# Mutating a nanobody against a mobile element protein

The target is a mobile element protein from Campylobacterota: MMIQKNLILNEGTLVDATLINSSEPKKKKDNDGKTISNEAYDKEATYTSKRGQKHHGHKMHIATDTNGVIKKVIATTAKTHDSTQFDVLTEDEEKAIFADSGYMSKERKKKLREKGIFNGIVERKVRGQSKLRAKQQKNNKRFAKLRGLVELPFAFIKHHMYFKETRYLGLEKNQEHFNLIAACANLRRVPQLMKAYG

The starting nanobody, numbered sequentially rather than by an antibody scheme: QVQLQESGGGLVQAGGSLRLSCAASGNISSIYYMGWYRQAPGKEREFVASILSNGNTYYADSVKGRFTISRDNAKNTVYLQMNSLKPEDTAVYYCAVLVSGRGYYEVLTPYWGQGTQVTVSS

Predicted starting complex, target first:
């Protein structure tokens, strides 16, 4: 039982995450050149690997509408798996949810079906299947364009708002900062607000 | 939902003054950010001024010293006092607000006004 495809595209929720780097603390030196410990180091920033490269920082997890307007944002350590935030990002009243295959599981597929939520999470080919069926290929292409809309807020935040590194210590402060950055991205034209906080 | 009602626009001669107002109404928990933007024909919408709930203000360089933003939190209203107006200030002026969400992870919700015309003649 599924909502009409046009209605789903207008009322669906897109879920994704991106890494936001943290500056590694520079080691301070005393007058004798000895390294000094710095308690200001962000202990909640962690390392993760993406495509063989280590990244130090946090993850920004978002849920957007189908226009790319950010509805929720969650800050986690970089080691947190994206899929762990799915249930916090989404609501039981969702009409449809779209996300990459990293969010799919047998349990989640069952829960979405039980809640009557259209499951737009990418599915992968099963073992022994060389190609997706023609209908699946059409839907994957259509929903891939929709899922790609969640990348636009991330690109805007990183490249137009120049937010490529976290600026606060601790997860709580970064959560508050991420919320403000997401709100300003929703406005699309508040660069002065970001500079004032930057 | 939240509705924004802008007022105070009009025609004024260069060197004159106008005061814009934007009142927010509806189901409002609190307003973190109130701001003014403007768009001249053929140009992109640009930031003019903003004021946060804590009173901090920010201005585009082109209006510093001539424009003053203020807010009345009891009335959920933002004002833009525009002095020493120039023909280059001619634009549609838009009010924008960020309203607090209900949950810890909910993003501040943006609302835009419909705009009010400011025309500065030589």
């Amino acid at each position: 039982m599924m909502i009409q495809k046009n209605l789903i595209l207008n009322e669906g929720t897109l879920v994704d995450a991106t890494l936001i780097n943290s500056s590694e603390p520079k080691k301070k030196k005393d007058n004798d050149g000895k390294t000094i410990s710095n308690e200001a180091y962000d202990k909640e920033a962690t390392y993760t690997s993406k495509r063989g490269q280590k990244h130090h920082g946090h993850k920004m997890h978002i849920a957007t509408d189908t226009n790319g307007v950010i509805k929720k944002v969650i800050a986690t350590t970089a080691k947190t798996h994206d899929s762990t935030q799915f249930d916090v990002l989404t609501e039981d009243e969702e009409k449809a949810i779209f996300a990459d295959s990293g969010y799919m599981s047998k349990e989640r597929k069952k829960k979405l079906r039980e809640k009557g939520i259209f499951n737009g999470i990418v599915e992968r080919k099963v073992r022994g299947q060389s190609k997706l069926r023609a209908k699946q290929q059409k839907n994957n292409k259509r929903f891939a364009k929709l899922r790609g809309l969640v990348e636009l807020p991330f690109a805007f935040i990183k490249h137009h708002m120049y937010f490529k590194e976290t600026r606060y210590l601790g997860l709580e402060k970064n959560q508050e900062h991420f919320n403000l950055i997401a709100a300003c991205a929703n406005l699309r034209r508040v660069p002065q607000l970001m500079k004032a906080y930057g | 939902q939240v509705q924004l009602q802008e007022s105070g626009g009009g025609l004024v001669q260069a060197g004159g003054s106008l005061r814009l107002s934007c009142a927010a109404s509806g189901n409002i928990s609190s307003i973190y950010y109130m701001g003014w933007y403007r768009q001249a024909p053929g140009k992109e919408r640009e930031f003019v001024a903003s004021i946060l709930s804590n009173g901090n203000t920010y201005y585009a360089d082109s209006v510093k010293g001539r424009f003053t933003i203020s807010r009345d939190n009891a009335k959920n209203t933002v004002y833009l006092q525009m002095n020493s107006l120039k023909p280059e200030d001619t634009a549609v002026y838009y009010c924008a607000v960020l309203v607090s969400g209900r949950g810890y992870y909910e993003v501040l919700t943006p609302y835009w006004g419909q705009g009010t015309q400011v025309t500065v003649s030589s």

Every structure and binding outcome here is computed, and none is measured.

1. Q: Is the predicted effect of Y33S/L98W on affinity positive, negative, or null? A: About null, so the starting nanobody remains the parent sequence. In CDR1, serine gives up the tyrosine's contact with target L187. In CDR3, tryptophan keeps the leucine's contact with target L187 but loses A183. The pose shifts, bringing binder R45 and Y94 against target M194, which may offset the losses.

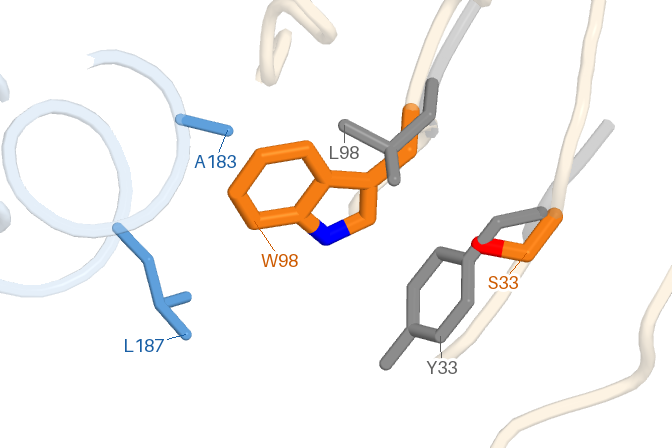
Y33S/L98W near target A183 and L187, with the old binder laid onto the new pose, old side chains gray, new ones orange and target residues blue. These views use one predicted model apiece and draw its polar contacts as dashes; the text counts only contacts that most of the models share.

2. Q: How does Y32N/R102G fare against the target compared with the parent sequence? A: It is predicted to fare better, and both mutations carry forward. CDR1 position 32 loses its contact with target L180, while CDR3 position 102 has no steady partner before or after. The gain may come from a shift in pose, in which binder A96 meets target L187 and binder W112 hydrogen-bonds to that leucine's backbone.

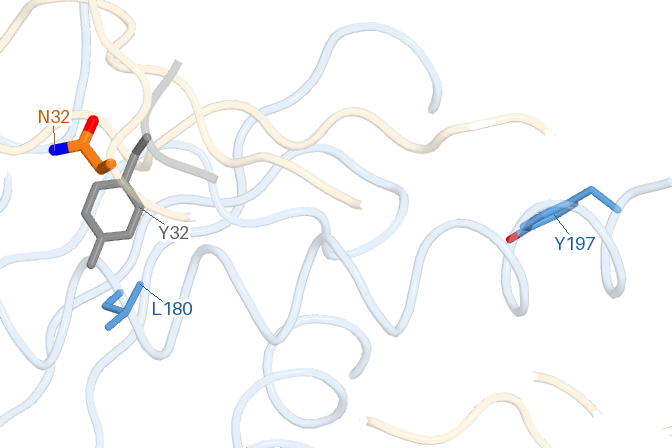
Y32N, shown with target L180 and Y197.

3. Q: How does Y105V/P110A bind compared with the parent sequence? A: Far more weakly, by prediction. In the parent's CDR3, Y105 forms a backbone hydrogen bond with target V73 and rests against I74, V88 and Q175, while binder P110 touches target L187. The smaller replacements may leave these surfaces uncovered, but the variant cannot be placed reliably, and neither mutation can be blamed alone.

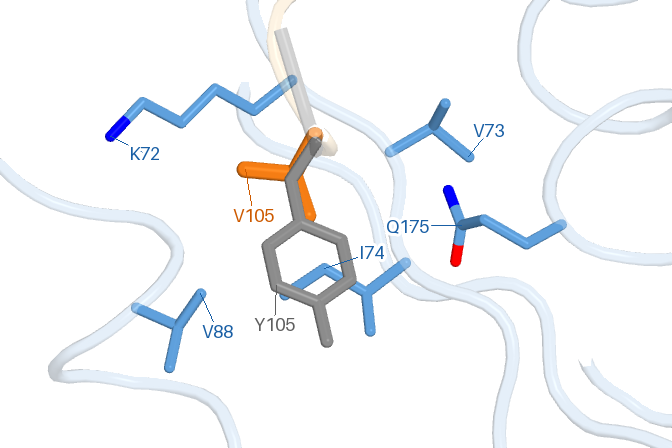
Y105V beside target V73, I74, V88 and Q175.

4. Q: Is the expected effect of L52F/V107P on affinity positive, negative, or null? A: Positive, and both mutations join the parent sequence. In CDR2, phenylalanine keeps the leucine's contact with target L180 and also reaches C184. In CDR3, proline stays against target I70, K71, A182 and A183 but loses K72, V73 and the backbone hydrogen bond to K71. The pose shifts, and binder Y104 gains a backbone hydrogen bond to target N179. Broader hydrophobic coverage, a stiffer loop or both could explain the gain.

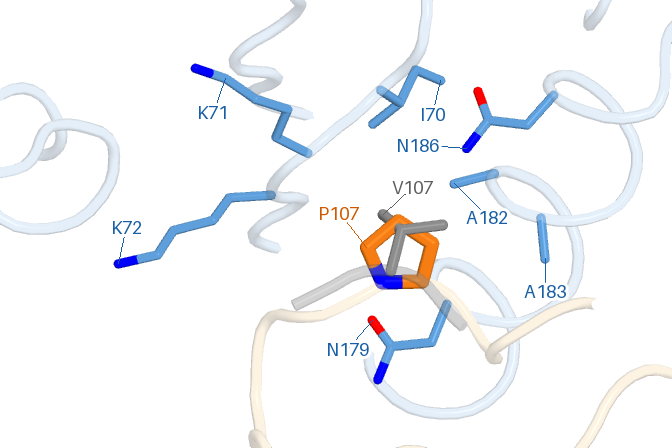
V107P among target I70, K71, A182 and A183.

5. Q: How does Y33V/Y58W fare next to the parent sequence? A: Far worse in the prediction, with no trustworthy binding mode. Binder Y33 lies against target C184 and L187 in the parent, whereas Y58 in CDR2 has no steady contact. Valine may be too short for that hydrophobic patch, though the bulky tryptophan could also interfere.

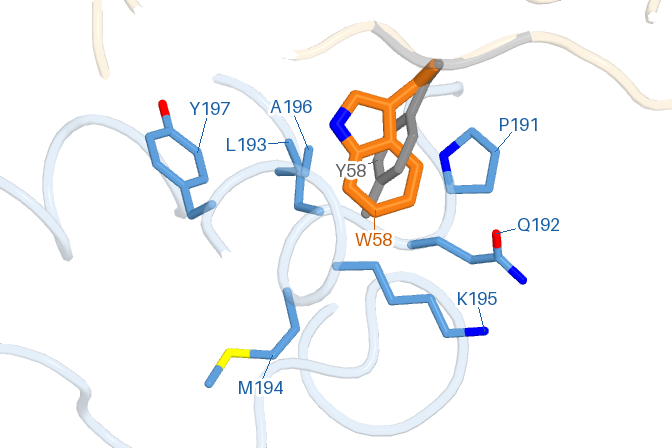
Y58W overlaid on the earlier pose, with target P191 through Y197.

6. Q: How does L108N bind relative to the parent sequence? A: It is predicted to bind more tightly and becomes the new parent sequence. This CDR3 position keeps its backbone hydrogen bond with target N179 and its contact with L180, although it stops nestling against N179. As the pose adjusts, binder L98 also reaches target L180. The gain belongs to this mutation, perhaps because a smaller, polar side chain lets the loop settle better against the helix.

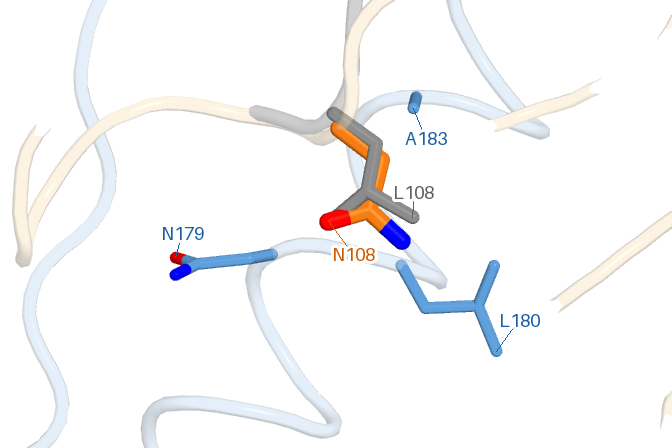
L108N beside target N179, L180 and A183.

7. Q: Is the computed effect of N56L/P110Y on affinity positive, negative, or null? A: Strongly negative, and the variant's placement is uncertain. In the parent, N56 in CDR2 has no steady partner, and binder P110 only grazes target L187 and Y197. Such light contacts do not explain the drop. The proline may matter more for the shape of CDR3.

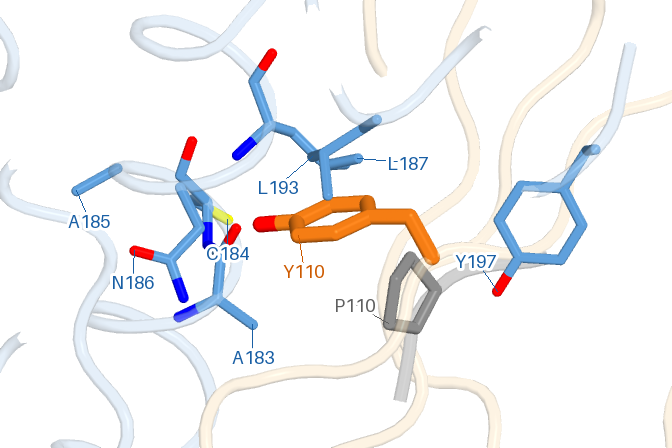
P110Y overlaid on the earlier pose, near target N186, L187 and Y197.

8. Q: How does N108L/T109L fare against the target? A: It is predicted to fare far worse than the parent sequence. Position 108 trades its hydrogen bond with target N179 and contact with L180 for glancing contacts with A183 and N186. Its previously unengaged neighbor, position 109, just brushes target I70. Binder N32, back against target L180 in the parent, loses that contact, and framework Y37 and F47 leave target R188. Undoing L108N probably explains part of the loss.

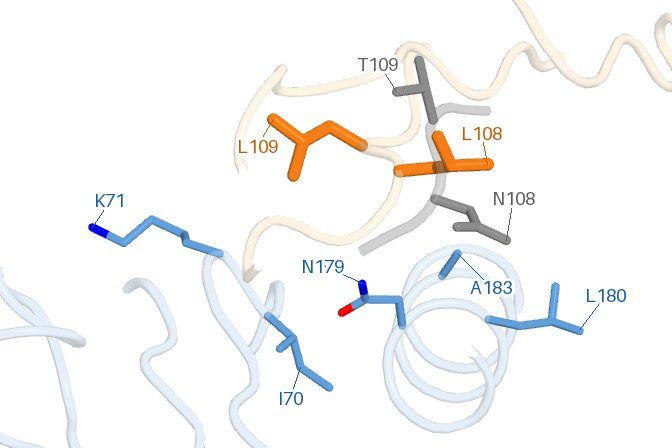
N108L/T109L with target I70, N179, L180 and A183.

9. Q: How does F52M/N108Y bind compared with the parent sequence? A: Its modelled binding is much weaker. Both new side chains touch target L180, but position 52 loses target C184 and position 108 loses its backbone hydrogen bond with target N179. New contacts elsewhere, including binder P107 with target K72 and V73, apparently cannot compensate. As in the previous variant, a larger residue at 108 accompanies loss of that hydrogen bond.

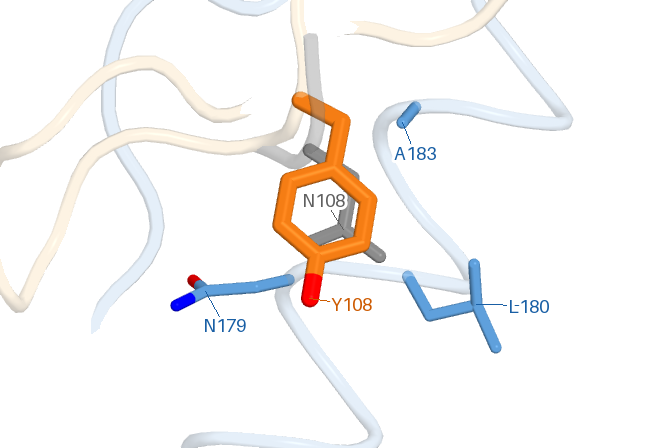
N108Y beside target N179, L180 and A183.

10. Q: Is the predicted effect of P110R on affinity positive, negative, or null? A: Strongly negative, with no dependable placement. Replacing this proline is enough to do the damage, despite its faint contact with target L187 and Y197. Its ring may hold CDR3 in shape, or a long, charged arginine may suit the hydrophobic surroundings poorly.

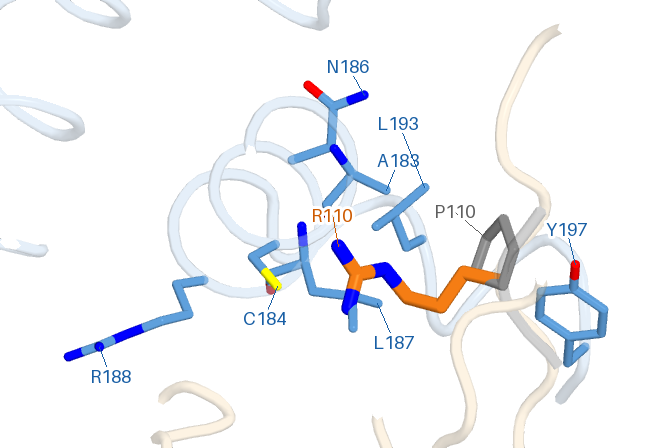
P110R overlaid on the earlier pose, near target L187, R188 and Y197.

11. Q: How does Y104D fare compared with the parent sequence? A: Far worse, by prediction. This CDR3 position retains its backbone hydrogen bond to target N179 but no longer leans on Q175. The hydrogen bond therefore seems insufficient by itself. Aspartate lacks the ring's broad surface and adds a charge that may be costly at the interface.

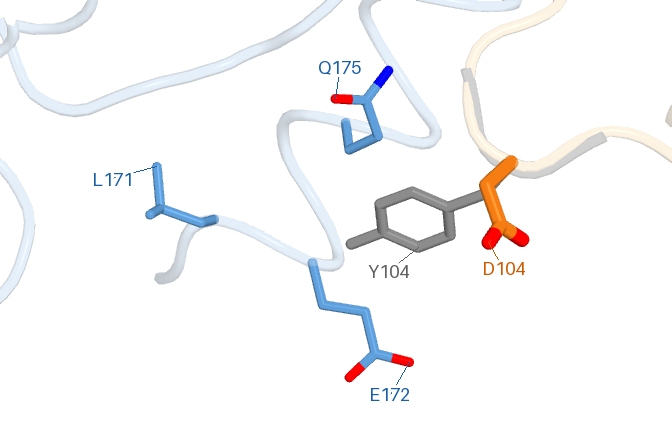
Y104D near target L171, E172 and Q175.

12. Q: How does Y33L/Y105T bind relative to the parent sequence? A: It is expected to bind far more weakly, and no convincing complex emerges. In the parent, Y33 covers target C184 and L187, while Y105 covers target V73, I74, V88 and Q175. Smaller side chains probably cover less of both patches, but their effects cannot be separated here.

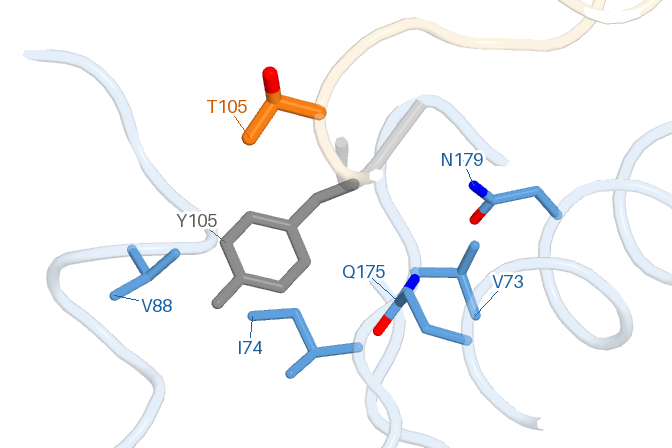
Y105T overlaid on the earlier pose, with target V73, I74, V88 and Q175.

13. Q: Is the modelled effect of P110L/Y111D on affinity positive, negative, or null? A: Strongly negative, leaving the pose unresolved. The parent's P110 skims target L187 and Y197, and its CDR3 neighbor Y111 has no steady target contact. With so little direct contact to lose, a disturbed loop is a plausible cause, and either mutation could contribute.

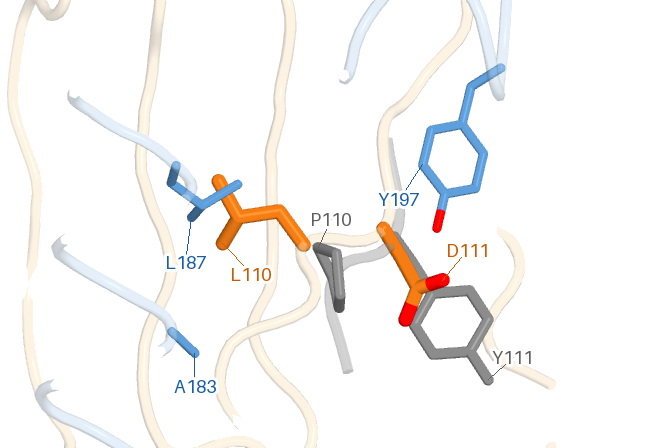
P110L/Y111D overlaid on the earlier pose, near target A183, L187 and Y197.

14. Q: How does Y105R fare against the target? A: It is predicted to fare far worse than the parent sequence, with no reliable pose. This variant isolates position 105. The largely hydrophobic patch of target V73, I74 and V88 likely suits tyrosine's flat ring much better than a flexible, charged chain.

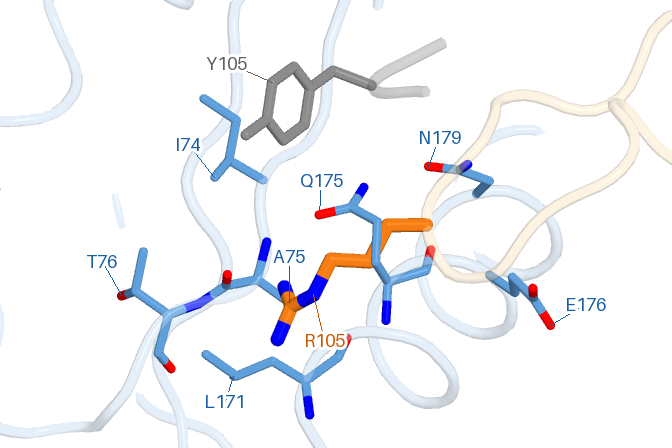
Y105R overlaid on the earlier pose, near target I74, L171 and Q175.

15. Q: How does G103L/Y105R bind compared with the parent sequence? A: Much more weakly, according to the prediction. Arginine keeps the backbone hydrogen bond with target V73 and contacts with I74 and Q175, but loses the tyrosine's packing against V73 and V88. CDR3 position 103 only brushes target N179 as either glycine or leucine, while binder Y104 loses its hydrogen bond there. Backbone pairing at 105 does not appear to make up for these losses.

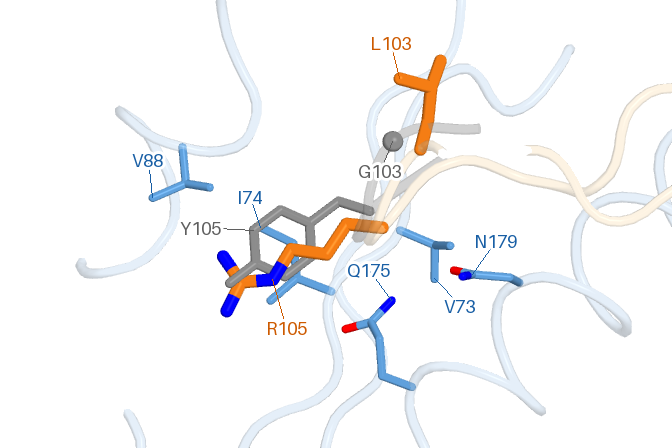
G103L/Y105R with target V73, I74, V88, Q175 and N179.

16. Q: Is the expected effect of Y33G/F52N on affinity positive, negative, or null? A: Strongly negative, and the complex cannot be modelled with confidence. The parent's Y33 and F52 together cover target L180, C184 and L187. Glycine has no side chain and asparagine is small and polar, so the pair probably leaves this hydrophobic helix face poorly covered.

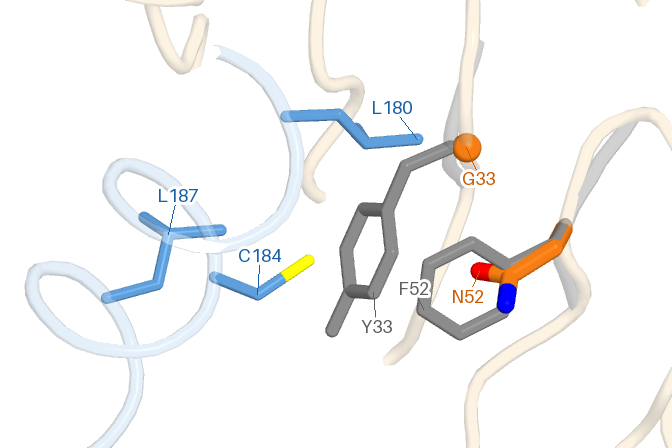
Y33G/F52N overlaid on the earlier pose, with target L180, C184 and L187.

The best design is variant 6, which carries Y32N/L52F/R102G/V107P/L108N and is predicted to bind far better than the start, with a confidently modelled interface: QVQLQESGGGLVQAGGSLRLSCAASGNISSINYMGWYRQAPGKEREFVASIFSNGNTYYADSVKGRFTISRDNAKNTVYLQMNSLKPEDTAVYYCAVLVSGGGYYEPNTPYWGQGTQVTVSS

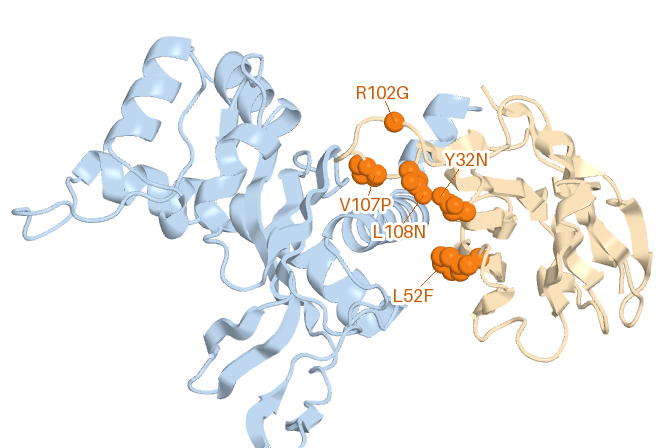
The final complex, with the target pale blue, the binder pale orange and side chains that differ from the start as orange spheres.

The predictions favor a binder that covers target L180, A183, C184 and L187 with hydrophobic surface, supplied here by aromatic Y33 and F52 alongside L98 and framework W112. Framework Y37 and F47 extend the interface to target R188, and binder R45 reaches target M194.

In CDR3, they favor tyrosine at 104 against target Q175, and tyrosine at 105 against target V73, I74 and V88, with its backbone paired to V73. Proline fits at 107, although it is only tested together with L52F. Asparagine is preferred to leucine at 108, where it joins binder Y104 and E106 in backbone hydrogen bonds to target N179. Proline is worth keeping at 110 despite its sparse contacts, since every variant replacing it fares far worse.

The predictions argue against aspartate at 104 and arginine at 105 or 110, each harmful alone. Less directly, paired mutations warn against adding bulk at 108 or stripping the aromatic rings from 33 and 52 in the final design.